# Substitutions in a minibinder against an SCP2 domain protein

A phenylalanine on a target helix, approached by all three helices of the starting binder, was the most distinctive residue of the site studied here. The target was an SCP2 domain-containing protein from *Candidatus* Marsarchaeota, and the binder was a 65-residue miniprotein. All structures and binding effects were computed, and however believable, none was measured.

Target sequence: MQKLYQKHFMCAMRSCLMEDPATVLEEVIKNALTDPSNKQKIKGLNKTLQFKPSGADPFYLEIANDTATVKKGNAQNAVATIIMSAQDMVDMFRGKLNPISAFMSGRLRVEGNLFEAQSLAALLG

Starting binder: DSYEMQRLLMRLKRGEPYDPEEVIRVYRDFVRNSSRSSAKFALELLKMALDNEELIRELEEIFNN

Folding the sequences together gives this model.
């Protein structure tokens, strides 16, 4: 009984501590790039994807110089901007929210080139 | 190309009237000029936006070649 209550408490604490979507993306990208085939897919690319979460600070994914970097703020040359709530964005990066369904329902909005945004996401999936 | 396909998808998502022959032309051109991944993604969106089974079947045939 004590161990079960402790597990419930720790789960509740995690639910109350909202993850920062930029930090989650950094983790996902770092893990994806441990695979050499993903490293090969980004070679020679120079493209930027902007994220604007409601409830958190904006950030962008910059693929350049054979690497992928998450940076805070707003990019000048993003090919697309992804707009959704910070919680939904975290859920999407964690694989808990389907981006196609979110797009069709209006939970995820895209400004700029939709297929460039999908293409960049697919490189690391 | 991809911009034309995106404009079509946005019109369909808004529920605007469309010409089935335009949808077929735009999708066929898109399939010819895009990756298989992008073509499949566009097809999934078209299938969710359209309520015309015959048109959807024609689009599936274009994708499968």

That phenylalanine, the target's Phe115, lay alongside Leu114 and Gln118, near a second helix bearing Ile100, Phe103 and Met104. Each variant carried one substitution in the binder and was compared with its parent, the best design up to that point.

## M48Y

The binder's Met48, in helix 3, rested against the target's Met104. Tyrosine here was predicted to be harmless but no help, so the parent was retained. The ring kept that contact and also reached the target's Ser101, suggesting room for a bulkier side chain.

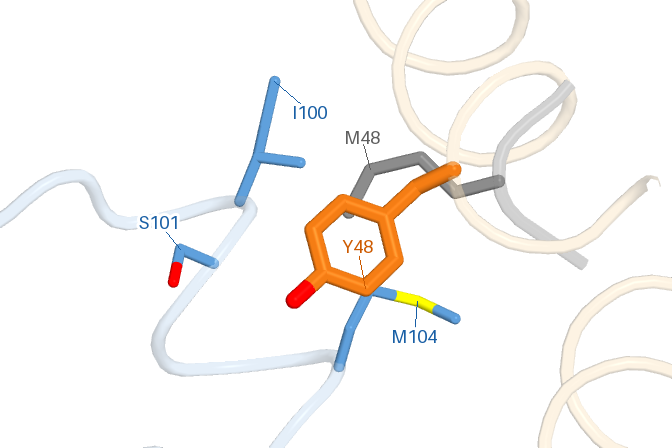
M48Y with the target's Ile100, Ser101 and Met104; in close-ups the old side chain is gray, the new one orange and the target's residues blue. Dashes in these pictures mark polar contacts in a single prediction; some don't hold up in repeat predictions, and the text doesn't count them.

## K13A

Lys13, in binder helix 1, hydrogen-bonded to the backbone of the target's Phe103 and lay against Phe103 and Met104. Predicted affinity was far lower with alanine, and the substitution was dropped. Ala13 touched only Met104. The long lysine had probably served twice, covering nonpolar surface with its stem and donating a hydrogen bond with its tip.

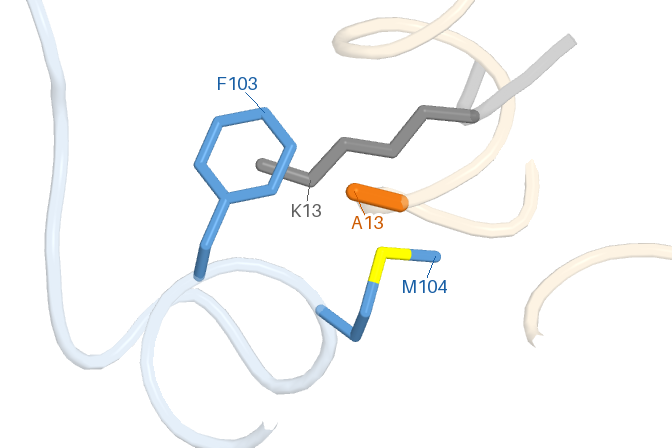
K13A with the target's Phe103 and Met104.

## L45A

Leu45, in binder helix 3, contacted the target's Phe103 and Met104. Shortening it to alanine was predicted to be very helpful, and this variant became the parent. Ala45 touched only Met104, and the binder's Lys13 lost its packing against Phe103 while keeping the hydrogen bond. Elsewhere, the binder's Leu9 reached Phe103, Met48 reached Ile100, and Ser38 gained a hydrogen bond to the target's Ser119. Removing bulk may have let the surfaces settle together.

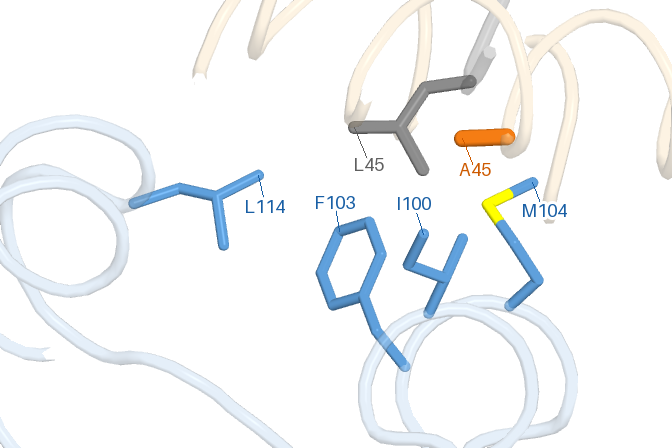
L45A with the target's Ile100, Phe103, Met104 and Leu114.

## F41Y

The binder's Phe41, in helix 3, sat among the target's Ile100, Leu114, Phe115 and Gln118. Tyrosine lowered predicted affinity sharply and was not kept. The ring still met Ile100 and Gln118 but lost Leu114 and Phe115, although the binder's Tyr3 gained contact with the target's Gly112. The added hydroxyl was probably ill suited to this largely nonpolar patch.

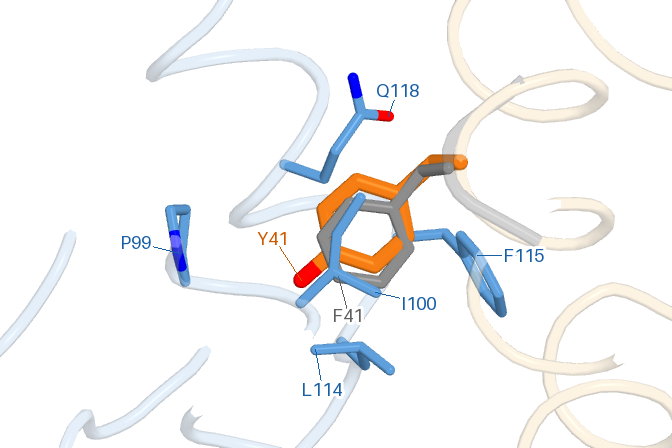
F41Y with the target's Ile100, Leu114, Phe115 and Gln118.

## A42K

Ala42, also in binder helix 3, lay against the target's Phe115. Lysine was predicted to be very harmful, leaving the parent in place. The variant could not be positioned reliably on the target, so its contacts were unknown. A long, charged side chain plausibly did not fit where a methyl group had met the ring.

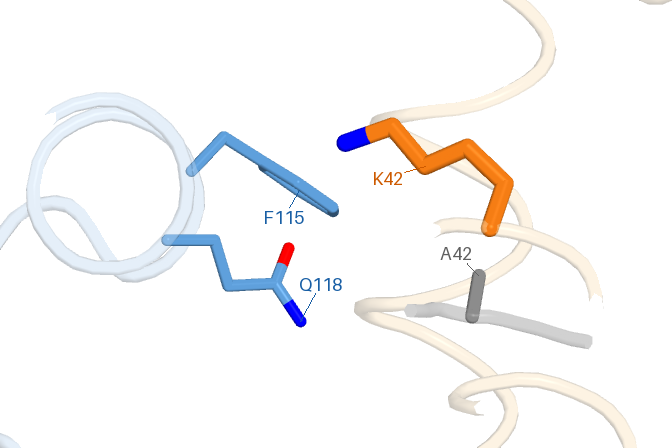
A42K with the target's Phe115 and Gln118.

## A45Y

The binder's Ala45 touched only the target's Met104. With tyrosine in its place, predicted affinity fell steeply, and alanine stayed. Tyr45 reached the target's Ile100, Phe103 and Met104, but the binder's Leu9 lost Phe103 and its Met48 lost Ser101. Like the original leucine, the ring may have propped the surfaces apart at its neighbors' expense.

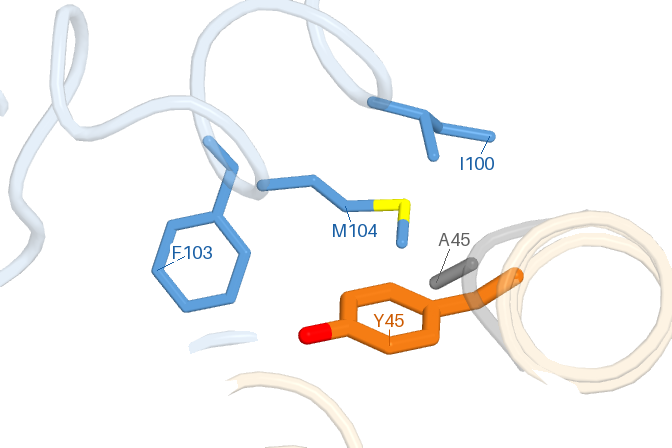
A45Y with the target's Ile100, Phe103 and Met104.

## F41W

Tryptophan next replaced the binder's Phe41, which contacted the target's Ile100, Leu114, Phe115 and Gln118. Predicted affinity was higher, and the new parent carried F41W/L45A. Trp41 kept those partners and added the target's Phe103, while the binder's Tyr3 met Gly112. The broader ring seemed to span both target helices more fully, without tyrosine's projecting hydroxyl.

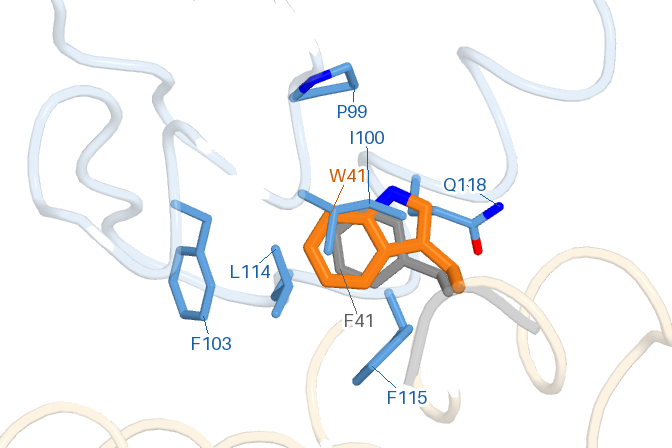
F41W with the target's Ile100, Phe103, Leu114, Phe115 and Gln118.

## F30I

Phe30, in binder helix 2, leaned against the target's Phe115. Isoleucine was predicted to be strongly harmful and was set aside. Ile30 made no lasting contact with the target, presumably because the short, branched side chain lacked the ring's reach and flat face.

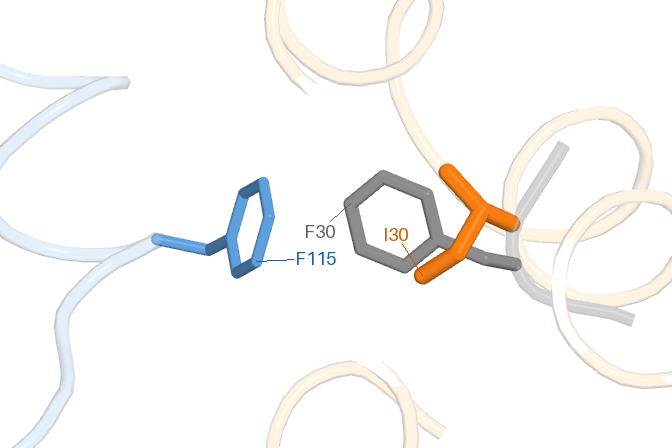
F30I with the target's Phe115.

## Q6G

Gln6, in binder helix 1, hydrogen-bonded to the backbone of the target's Gly112 and Leu114 and also lay against Leu114. Glycine gave a much lower predicted affinity, so the parent stood. Gly6 only grazed Leu114 and Phe115, and the binder's Ser2, Tyr3 and Leu9 lost contact with Phe115, Gly112 and Phe103, respectively. The glutamine's amide had probably anchored this end of the helix, which glycine may also have loosened.

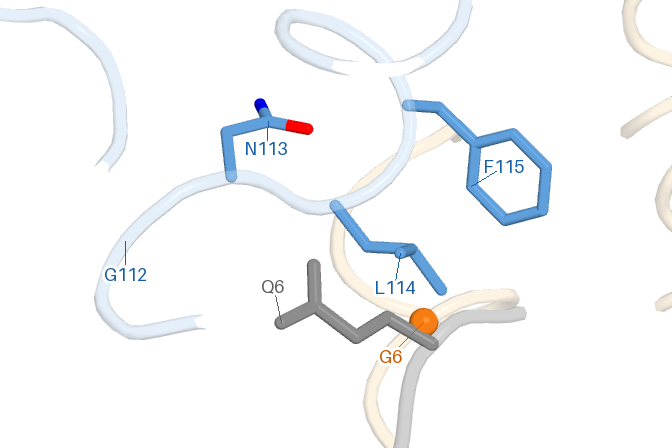
Q6G with the target's Gly112, Asn113, Leu114 and Phe115.

## F30M

The binder's Phe30, a partner of the target's Phe115, was changed to methionine. A large loss of affinity was predicted, and the variant was discarded. Met30 still touched Phe115, but the binder's Ser38 lost its hydrogen bonds to the target's Gln118 and Ser119, and Gln6 lost its packing against Leu114. New contacts from the binder's Ser2, Leu9 and Ser37 did not compensate. A flexible chain apparently could not hold the interface as a rigid ring did.

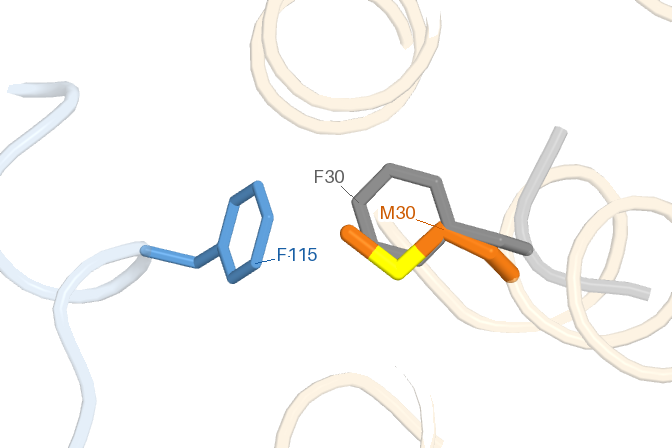
F30M with the target's Phe115.

## W41M

The binder's Trp41 spanned the target's Ile100, Phe103, Leu114, Phe115 and Gln118. Methionine here was predicted to be very harmful, and tryptophan remained. Met41 lost Phe103 and Leu114, although the binder's Ser2 gained a hydrogen bond to the target's Asn113. The slender side chain was nonpolar but probably too small to cover the patch.

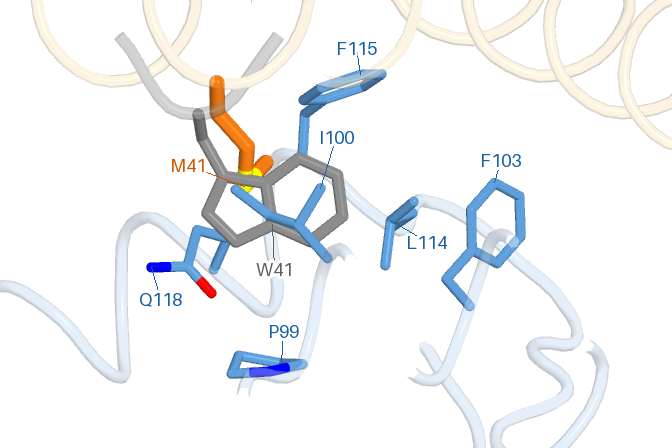
W41M with the target's Ile100, Phe103, Leu114, Phe115 and Gln118.

## Y3L

Tyr3, near the start of binder helix 1, lay against the target's loop residues Gly112 and Asn113 and hydrogen-bonded to the Asn113 backbone. Leucine left predicted affinity about the same, and the parent was kept. Leu3 merely brushed Asn113, suggesting that the tyrosine's peripheral contacts contributed little.

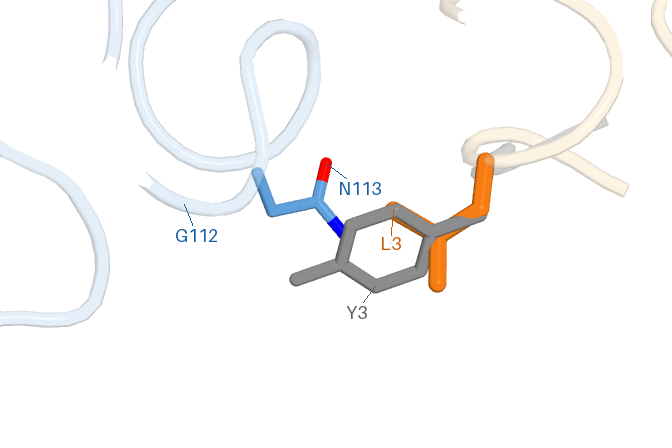
Y3L with the target's Gly112 and Asn113.

## L9E

Leu9, in binder helix 1, touched the target's Phe103 and Phe115. Predicted affinity dropped greatly with glutamate, which was not carried forward. No trustworthy arrangement of the complex emerged. The likely cause was the cost of removing a carboxylate from water to place it between aromatic rings.

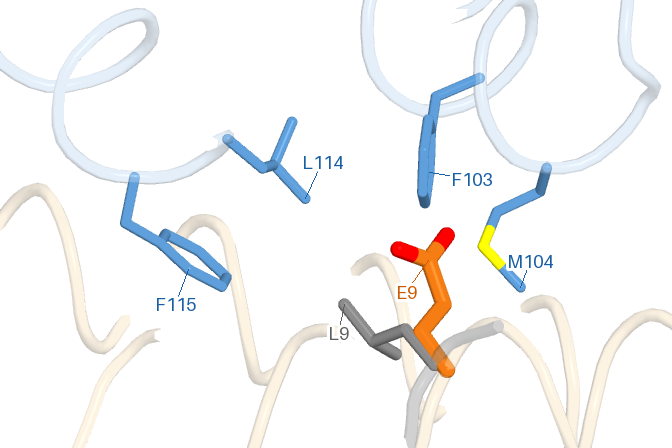
L9E, laid onto the parent's pose, with the target's Phe103, Met104, Leu114 and Phe115.

## M10A

The binder's Met10, in helix 1, rested on the target's Phe103. Alanine was predicted to be harmless, though it did not displace the parent. Ala10 had no persistent target contact, but the binder's Lys13 again lay against Phe103, perhaps making up for the missing methionine.

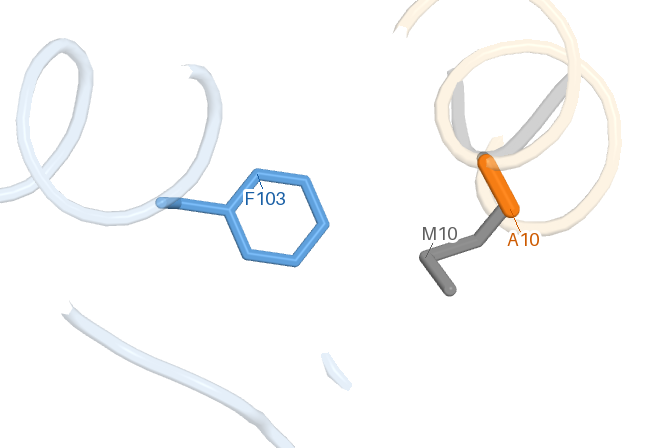
M10A with the target's Phe103.

## Y3S

Serine replaced the binder's Tyr3, the residue lying along the target's Gly112 and Asn113. Predicted affinity was essentially unchanged, as was the choice of parent. Ser3 held no regular contact with the target, while the binder's Lys13 regained its packing against Phe103. As with leucine, the ring and its hydrogen bond appeared dispensable.

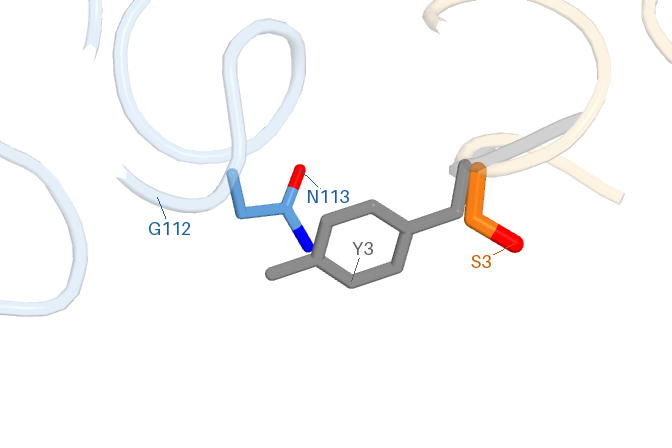
Y3S with the target's Gly112 and Asn113.

## F30L

Leucine was tried in place of the binder's Phe30, which adjoined the target's Phe115. Predicted affinity was lower, and phenylalanine was retained. Leu30 did not stay in contact with the target. All the aliphatic replacements pointed to a need for the ring, though the contacts did not explain why leucine cost less than the others.

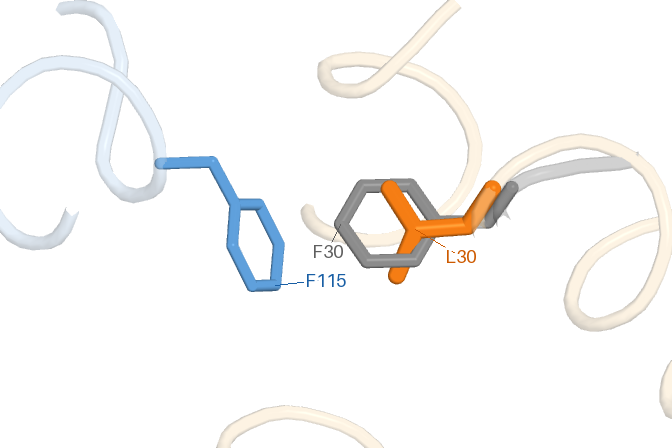
F30L with the target's Phe115.

## K13F

The binder's Lys13 hydrogen-bonded to the backbone of the target's Phe103 and lay against Met104. Phenylalanine was predicted to be highly harmful and was not adopted. The ring touched the target's Met104, Ser105 and Gly106, but the binder's Leu9 lost Phe115 and its Met10 lost Phe103. Like alanine, phenylalanine had no side-chain donor, which suggested that the hydrogen bond mattered more than added surface.

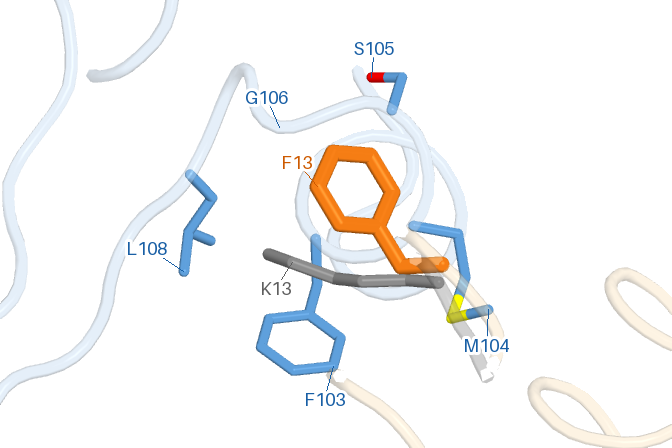
K13F with the target's Phe103, Met104, Ser105 and Gly106.

## Q6N

The binder's Gln6, which bridged the backbone of the target's Gly112 and Leu114, was shortened to asparagine. Predicted affinity was far lower, and the parent stayed. Asn6 touched the target's Asn113, Leu114 and Phe115 and kept the hydrogen bond to Leu114, but not that to Gly112. The binder's Tyr3 lost its packing against the loop and Ser38 its bond to Gln118, despite new contacts from Ser2 and Lys13. The amide apparently needed glutamine's full length.

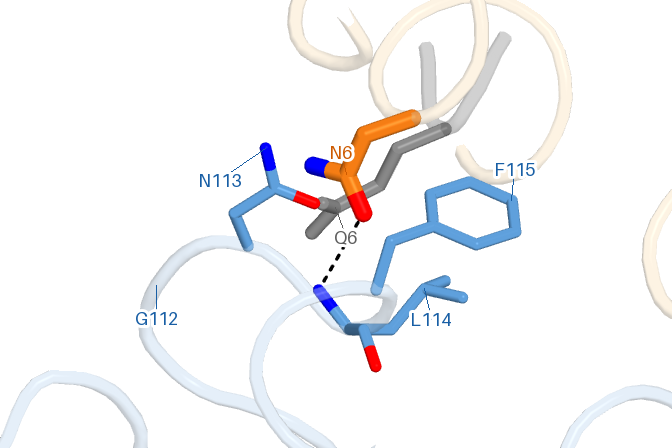
Q6N with the target's Gly112, Asn113, Leu114 and Phe115.

## The resulting design

The best design overall was F41W/L45A, with a confidently modelled interface and a predicted affinity far higher than that of the starting binder.

Final binder: DSYEMQRLLMRLKRGEPYDPEEVIRVYRDFVRNSSRSSAKWALEALKMALDNEELIRELEEIFNN

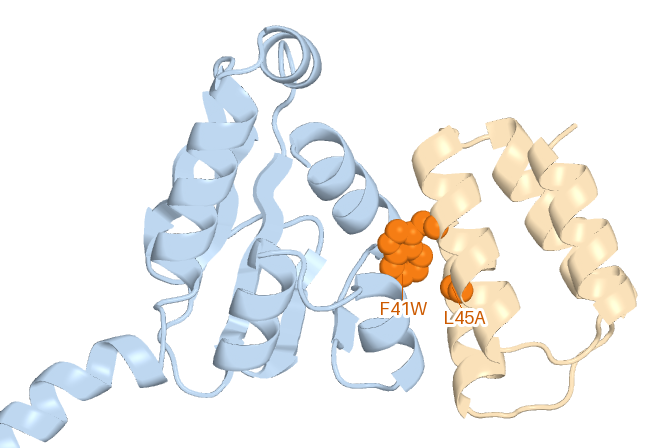
The whole final complex, with the target pale blue, the binder pale orange and the side chains that differ from the start as orange spheres.

## What this target wants from a binder

The predictions favored close nonpolar packing around the target's Phe115 and Phe103. On the binder, this meant a broad aromatic ring at position 41, preferably tryptophan, with phenylalanine at 30, leucine at 9 and small alanines at 42 and 45. They also favored long hydrogen-bond donors to the target backbone: glutamine at 6 for Gly112 and Leu114, and lysine at 13 for Phe103. Binder positions 3, 10 and 48 tolerated the replacements tried.

The predictions disfavored charge at binder positions 9 and 42, bulk at 45, tyrosine or methionine at 41, aliphatic side chains at 30, and shortening or removing the donors at 6 and 13. A side chain that touched more of the target was not necessarily favored, particularly when its neighbors lost their contacts.